Side-chain preferences of a nanobody modelled against YfiO

The target is the outer membrane protein assembly complex subunit YfiO from Enterobacterales.

Target sequence, possibly a single domain: MPQSVLFFLKNRLAKYELSVAKFYTKRGAYVAVINRVEQMMRDYPDTEATREALVYMENAYKKLGLTQEADKVASLIAANPA

Starting nanobody, numbered sequentially like the target: QVQLVESGGGLVQPGGSLRLSCAASRSISDHFEMGWYRQAPGKERESVASHYGGIFILYADSVKGRFTISRDNAKNTVYLQMNSLKPEDTAVYYCTTQKRGSPERSWGQGTQVTVSS

In silico complex, binder last:
């Protein structure tokens, strides 16, 4: 498979996963948000959608009261700007 | 449930190097965050390095450029290569992981690193 087609498919799949993370955020299912974003970081690491998803992950940790984990994600966001 | 066992600590002179290893009792596939924390006497435990998979790696500012985290999922092992060690790196180093679907962390028992002339 050509690399350009693989890149396009990965970006499309990552955008879909981002929409799922957004859905879970609206429902208050914060552990599910973290799980989805962790999967995106593994499967689609170098995509715009995954970088945006880190914002949702940080919010999810905050909502769960996991401040140290949220601060680490905030640092990770700063290290990987859009 | 993952059990974590650290090794590779010891006494080293300033400027020296150590490689810490952390063996996991079961698969630590890419969906687990793996990391190293350290705690010096009288101080709070602090994050040293975190590996979230792929390109997502975070280091404490105090160790950037000197420490390198890596993971080998086939061996269920995470490593911390520590170069240019300083006396302020003296601490107990803990391996940690956060499994998928849980905010709960697993911790190793720790390994002592002492940097002294």

All structures and binding effects described here are computed, and none has been measured.

Trial 1. The binder edit Phe56→Ile, in CDR2, is predicted to bind worse than the starting design, which remains the reference. Phe56 lies against target Met41, Pro45, Thr50, Leu76 and Asn80, whereas the variant cannot be placed reliably. A smaller, branched side chain probably cannot span this largely nonpolar patch.

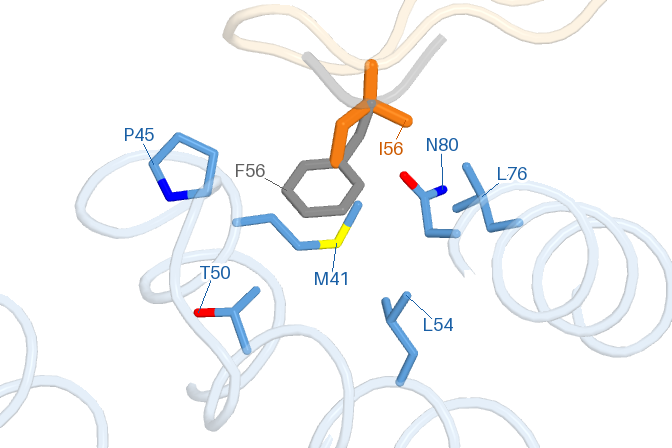
Phe56→Ile, with the old side chain gray, the new one orange and target residues, including Met41, Pro45 and Leu76, blue. Throughout, dashed lines are the polar contacts of just the one model drawn; only those that persist from model to model count as bonds in the text.

Trial 2. Tyr52→Phe + Ile55→Arg, both in CDR2, is predicted to be beneficial and becomes the reference. The ring at 52 keeps target Leu76 and exchanges Met41 for Lys72. Position 55 trades packing against target Pro45 for a salt bridge to Asp46 in the same loop, although it nears the like-charged Arg51. Binder Arg105 loses its bridge to target Glu69. The new charge pair may explain the gain, but neither edit is tested alone.

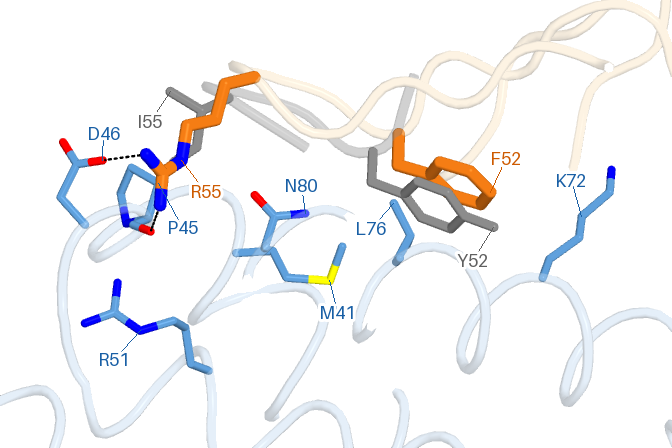
Tyr52→Phe + Ile55→Arg with target Met41, Asp46, Arg51, Lys72 and Leu76.

Trial 3. Ile57→Leu + Arg100→Phe is predicted to be neutral and is not kept. Either residue at 57 only grazes the target. In CDR3, Phe100 retains contact with target Glu38 and replaces a like-charge approach to Arg42 with packing, while binder Phe52 regains target Met41. These apparently favorable changes bring no net benefit, which the contacts do not explain.

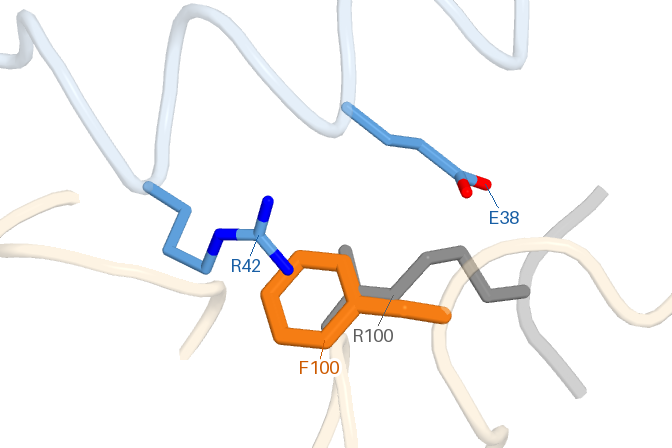
Arg100→Phe beside target Glu38 and Arg42.

Trial 4. For Leu58→Lys + Gly101→Asp, the predicted effect is strongly negative, and the reference stands. Leu58 rests against target Lys72, Ser75 and Leu76, and the binder backbone at 101 hydrogen-bonds to target Glu38. The variant has no dependable pose. Each edit would put a charge near one of the same sign, so repulsion is plausible at either site.

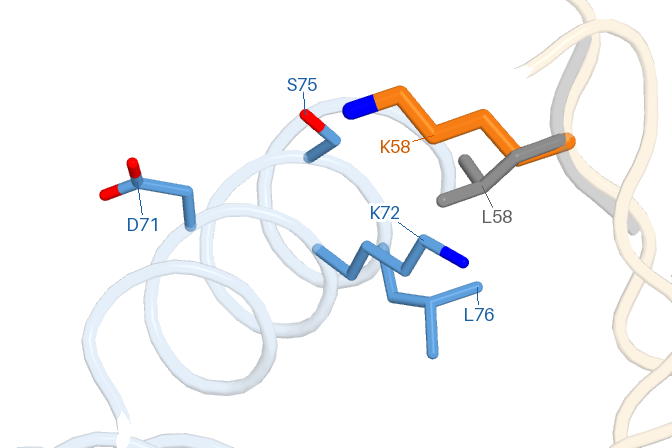
Leu58→Lys, laid onto the reference pose, with target Lys72, Ser75 and Leu76.

Trial 5. Leu58→Val is predicted to bind about as well as the reference and is not adopted. The shorter side chain keeps target Ser75 and Leu76 but lets go of Lys72, while binder Phe52 and Arg105 recover target Met41 and Glu69, respectively. A small nonpolar residue appears sufficient here.

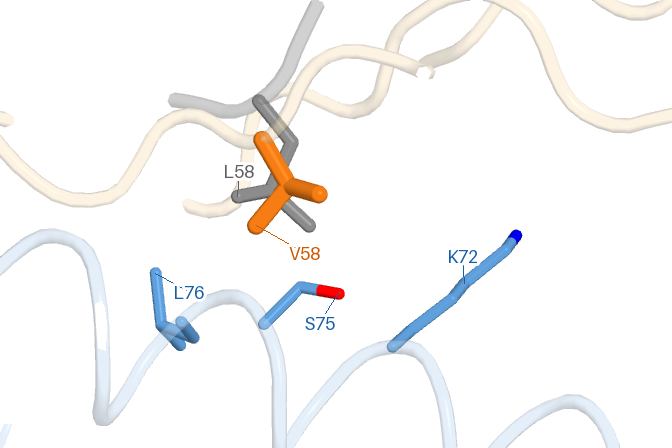
Leu58→Val against target Lys72, Ser75 and Leu76.

Trial 6. Phe32→Leu + Ser50→Tyr is predicted to be highly deleterious and is discarded. In the reference, Phe32 of CDR1 covers target Glu38, Met41 and Met57, and Ser50 of CDR2 hydrogen-bonds to target Lys72. No reliable complex emerges for the variant. Tyrosine may crowd the lysine, or leucine may cover too little surface; the two cannot be separated.

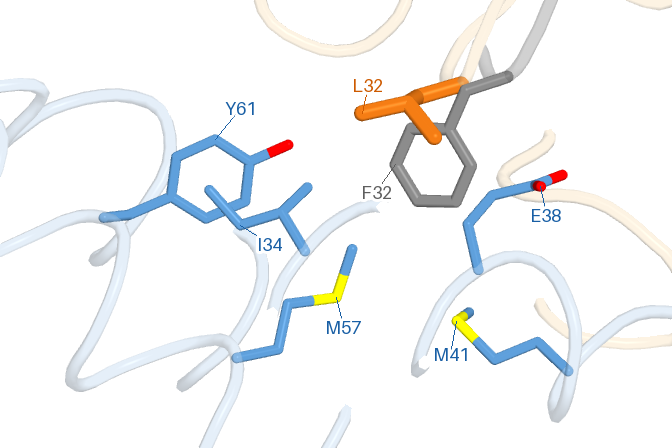
Phe32→Leu with target Glu38, Met41 and Met57.

Trial 7. With Phe56→Lys, the nanobody is predicted to bind far worse, so phenylalanine stays. Its contacts with target Met41, Pro45, Leu76 and Asn80 give way to an uncertain placement. Burying a charge there would be costly, and the isoleucine result suggests that the site needs a broad surface as well as a nonpolar one.

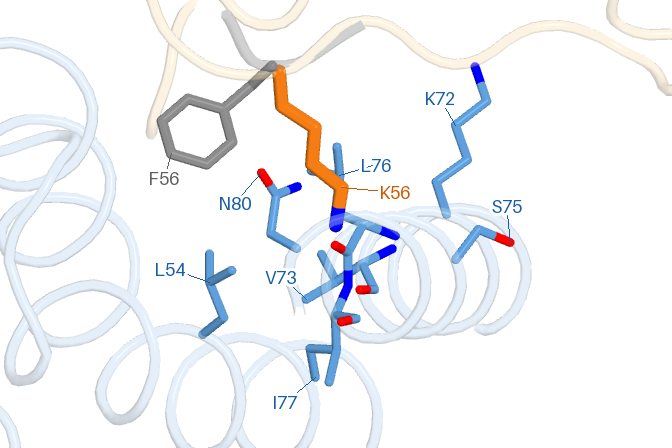
Phe56→Lys, superimposed on the reference pose, with target Leu54, Leu76 and Asn80.

Trial 8. Phe32→Tyr has a negligible predicted effect and is not carried forward. Phenylalanine touches target Glu38, Met41 and Met57, whereas tyrosine makes no persistent contact. The contacts do not show why this loss is tolerated; the packing may simply contribute little.

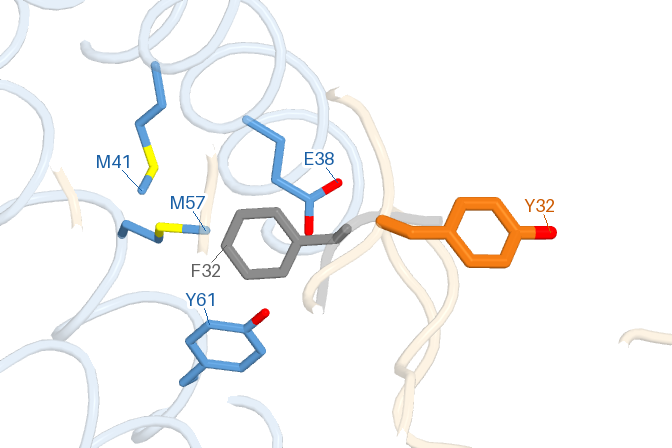
Phe32→Tyr near target Glu38, Met41, Met57 and Tyr61.

Trial 9. Glu33→Tyr, in CDR1, is predicted to be deleterious, leaving the reference unchanged. Glutamate forms a salt bridge with target Lys72, and the tyrosine variant cannot be positioned with confidence. A bulky, uncharged ring is presumably a poor substitute for that charge pair.

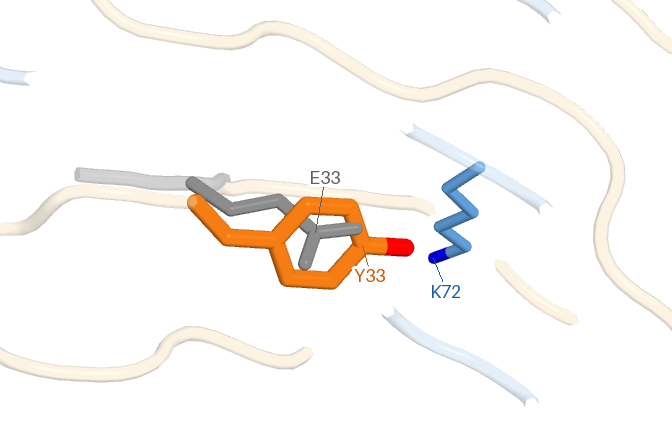
Glu33→Tyr, laid onto the reference pose, beside target Lys72.

Trial 10. Arg100→Tyr is predicted to bind better and gives the new reference. Arginine lies against target Glu38 but close to the positive Arg42. Tyrosine keeps Glu38 and adds target Ile34 and Met57, the latter lost by binder Phe32. Added packing and relief of repulsion may both help. Phenylalanine also removes the charge, however, without a gain in trial 3, so either the hydroxyl matters or the accompanying edit there masks a benefit.

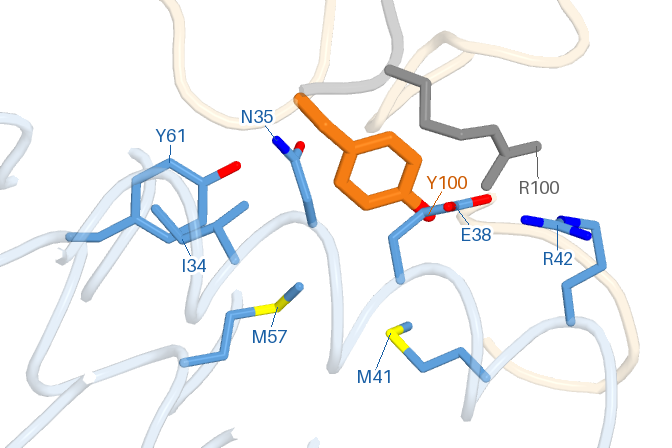
Arg100→Tyr among target Ile34, Glu38, Arg42 and Met57.

Trial 11. For Phe56→Trp + Leu58→Val, the predicted effect is positive, and both edits are kept. Tryptophan retains target Met41, Pro45, Leu76 and Asn80, extends to Thr50 and Leu54, and hydrogen-bonds to the Met41 backbone. Binder Val58 again gives up target Lys72, and binder Phe32 regains target Met57. Because valine alone is neutral in trial 5, the larger ring with its NH donor is the likelier source of the gain.

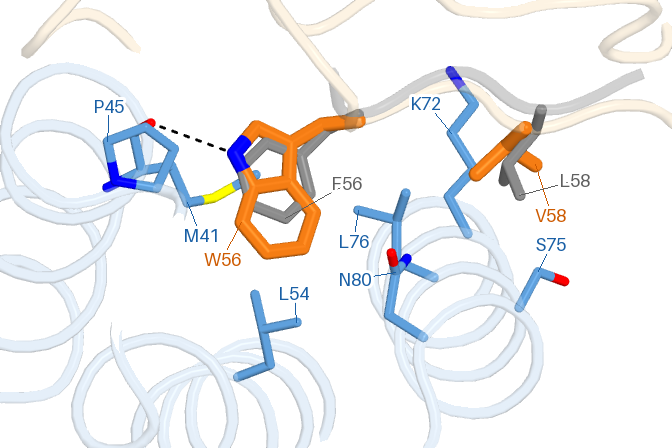
Phe56→Trp + Leu58→Val with target Met41, Pro45, Leu54, Ser75 and Leu76.

Trial 12. Phe52→His is predicted to bind much worse and is rejected. Phenylalanine sits against target Met41 and Leu76, whereas histidine merely brushes these and Lys72. Binder Phe32 also loses target Met57. The smaller, more polar ring seems ill suited to this hydrophobic surface.

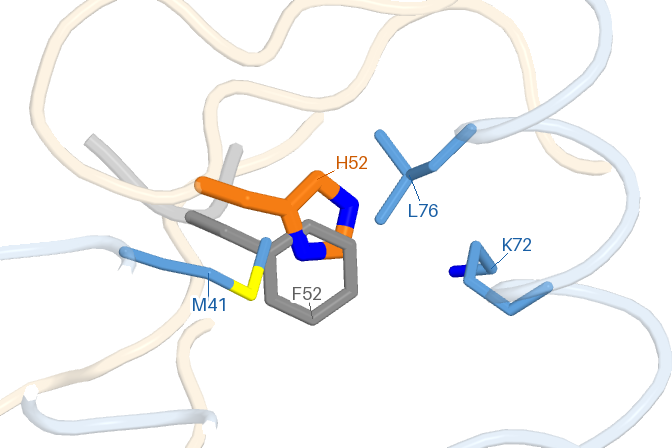
Phe52→His with target Met41, Lys72 and Leu76.

Trial 13. Gln98→Arg, in CDR3, is predicted to be beneficial and enters the reference. Glutamine has no lasting partner, while the longer, positive arginine forms a salt bridge with target Glu38, the probable reason for the improvement. Target Glu69 also regains its bridge to binder Arg105, although it now lies near the like-charged binder Glu33.

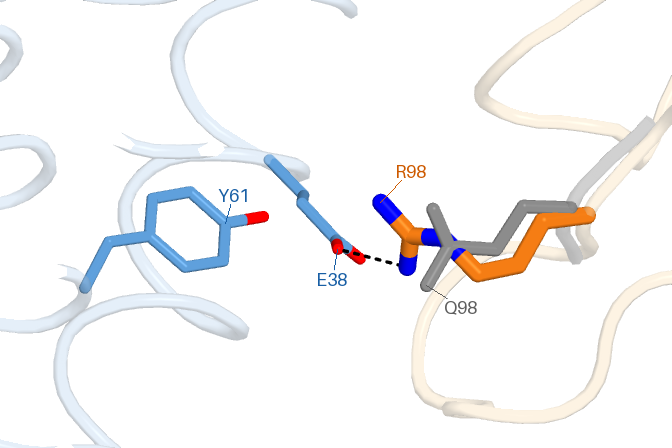
Gln98→Arg beside target Glu38 and Tyr61.

Trial 14. Phe52→His + Arg105→Glu has a strongly negative predicted effect and is set aside. Histidine this time maintains contact with target Met41 and Leu76, but position 105 loses its bridge to target Glu69 and finds no other stable partner. Hydrogen bonds from binder Ser50 to target Lys72 and from binder Trp56 to the target backbone also disappear. Since histidine alone is very damaging in trial 12, the cost of the charge reversal is unknown.

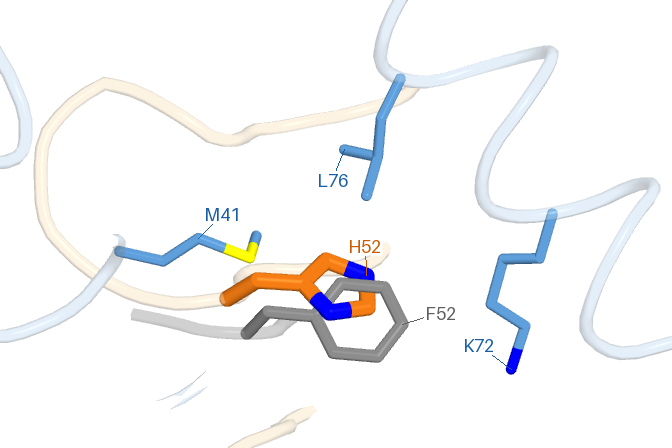
Phe52→His amid target Met41, Lys72 and Leu76.

Trial 15. Trp56→Pro + Arg105→Thr is predicted to be severely deleterious, and the reference holds. The edits remove both the ring that fills the patch around target Met41 and the bridge to target Glu69, and no trustworthy pose remains. Earlier results at 56 make the missing ring the main suspect, and proline may also distort the loop, but neither edit is isolated.

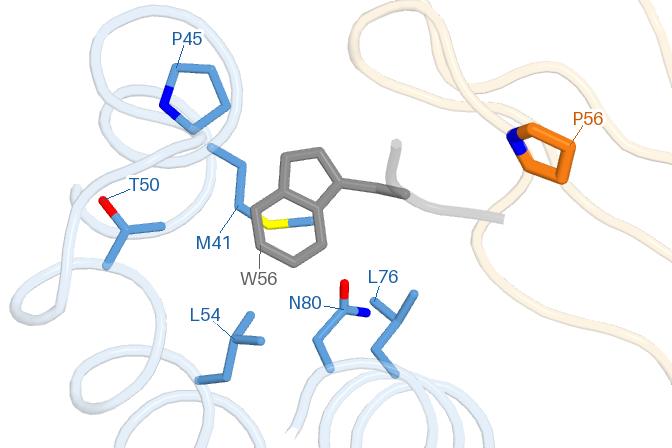
Trp56→Pro, overlaid on the reference pose, with target Met41, Pro45, Leu54 and Leu76.

Trial 16. With Arg98→His + Tyr100→Gln, the design is predicted to bind far worse, and neither edit is retained. His98 only skims target Glu38, ending the salt bridge. Binder Gln100 still touches Glu38 and hydrogen-bonds to target Arg42 where tyrosine packs against it. Among other shifts, framework Tyr37 gains contacts with target Glu69 and Lys72, and binder Phe52 loses target Met41. The new interactions apparently cannot replace the charge pair and aromatic packing together.

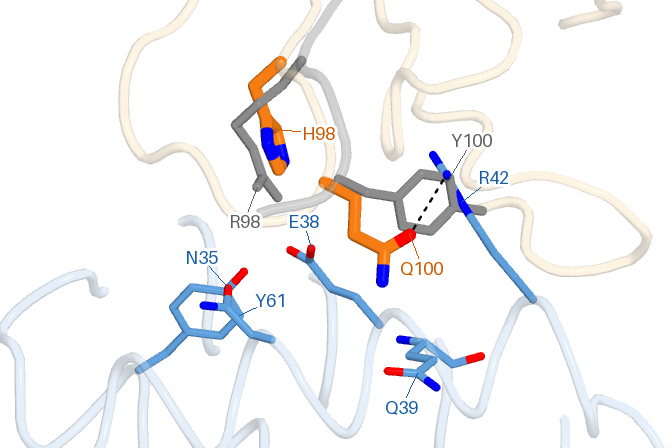
Arg98→His + Tyr100→Gln with target Glu38, Arg42 and Tyr61.

Trial 17. Pro103→Leu, in CDR3, is predicted to bind better and is adopted. Proline touches target Leu66 in the starting design but has no consistent contact in the reference. Leucine reaches that loop residue, suggesting that its longer nonpolar side chain restores useful hydrophobic packing.

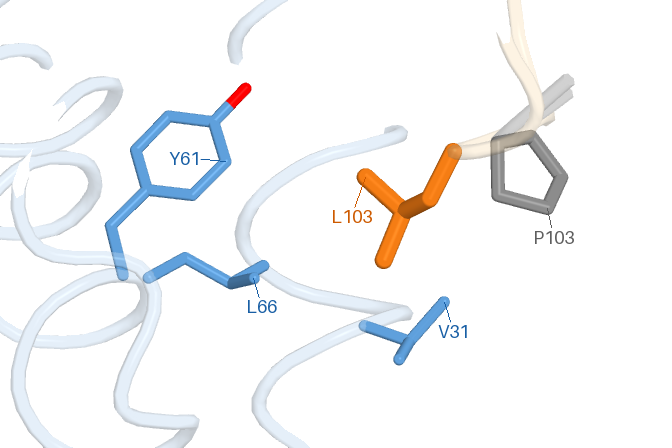
Pro103→Leu near target Val31, Tyr61 and Leu66.

Trial 18. For Glu33→Thr, the predicted effect is large and negative, so glutamate is retained. Threonine escapes the like charge of target Glu69 but forfeits the bridge to Lys72 and holds no steady contact. Binder Tyr37 and Gly101 gain hydrogen bonds to target Glu69 and Asn35, respectively, while binder Phe32 loses target Met57. Together with trial 9, this suggests that the salt bridge outweighs the nearby repulsion.

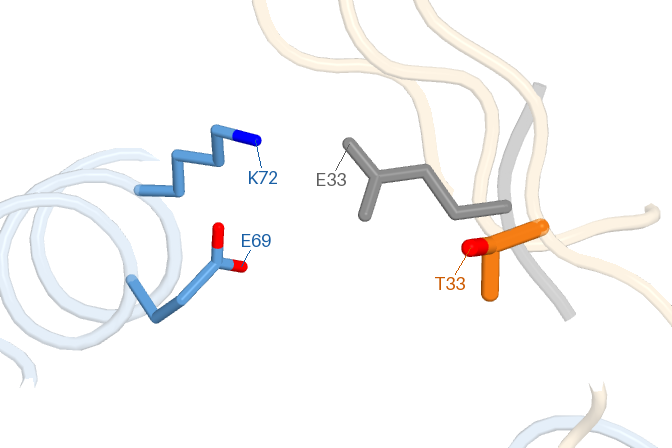
Glu33→Thr beside target Glu69 and Lys72.

The best design overall comes from trial 17 and carries Tyr52→Phe + Ile55→Arg + Phe56→Trp + Leu58→Val + Gln98→Arg + Arg100→Tyr + Pro103→Leu. It is predicted to bind far better than the starting nanobody, with a confidently modelled interface.

Final sequence: QVQLVESGGGLVQPGGSLRLSCAASRSISDHFEMGWYRQAPGKERESVASHFGGRWIVYADSVKGRFTISRDNAKNTVYLQMNSLKPEDTAVYYCTTRKYGSLERSWGQGTQVTVSS

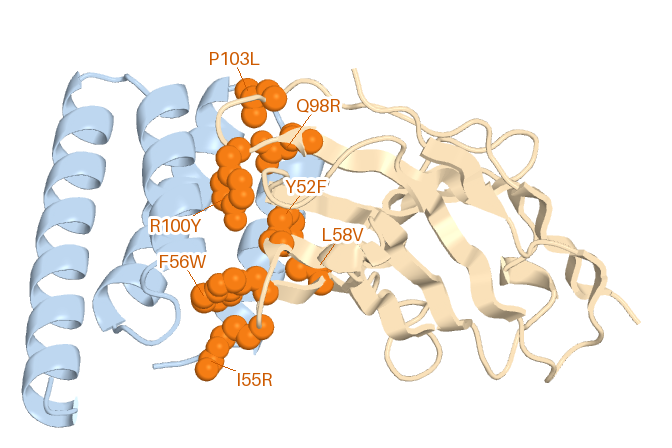
The final complex, with the target pale blue, the binder pale orange and side chains that differ from the start as orange spheres.

The predictions favor a binder that covers the nonpolar surface around target Met41 and Leu76 with aromatic rings: tryptophan at 56, which also hydrogen-bonds to the target backbone, and phenylalanine at 52. Leucine or valine serves at 58. In CDR3, they favor tyrosine at 100, against target Glu38 and Arg42, and leucine at 103, against target Leu66.

Around this core they favor complementary charges. Binder Glu33 pairs with target Lys72, which also hydrogen-bonds to binder Tyr37 and Ser50, and binder Arg98 pairs with target Glu38. Binder Arg55 and Arg105 bridge to target Asp46 and Glu69, although their individual worth is untested.

The predictions disfavor nonaromatic residues at 56, histidine at 52 and loss of the acid at 33. On the weaker evidence of paired edits, they also argue against lysine at 58, aspartate at 101 and a bulky residue at 50.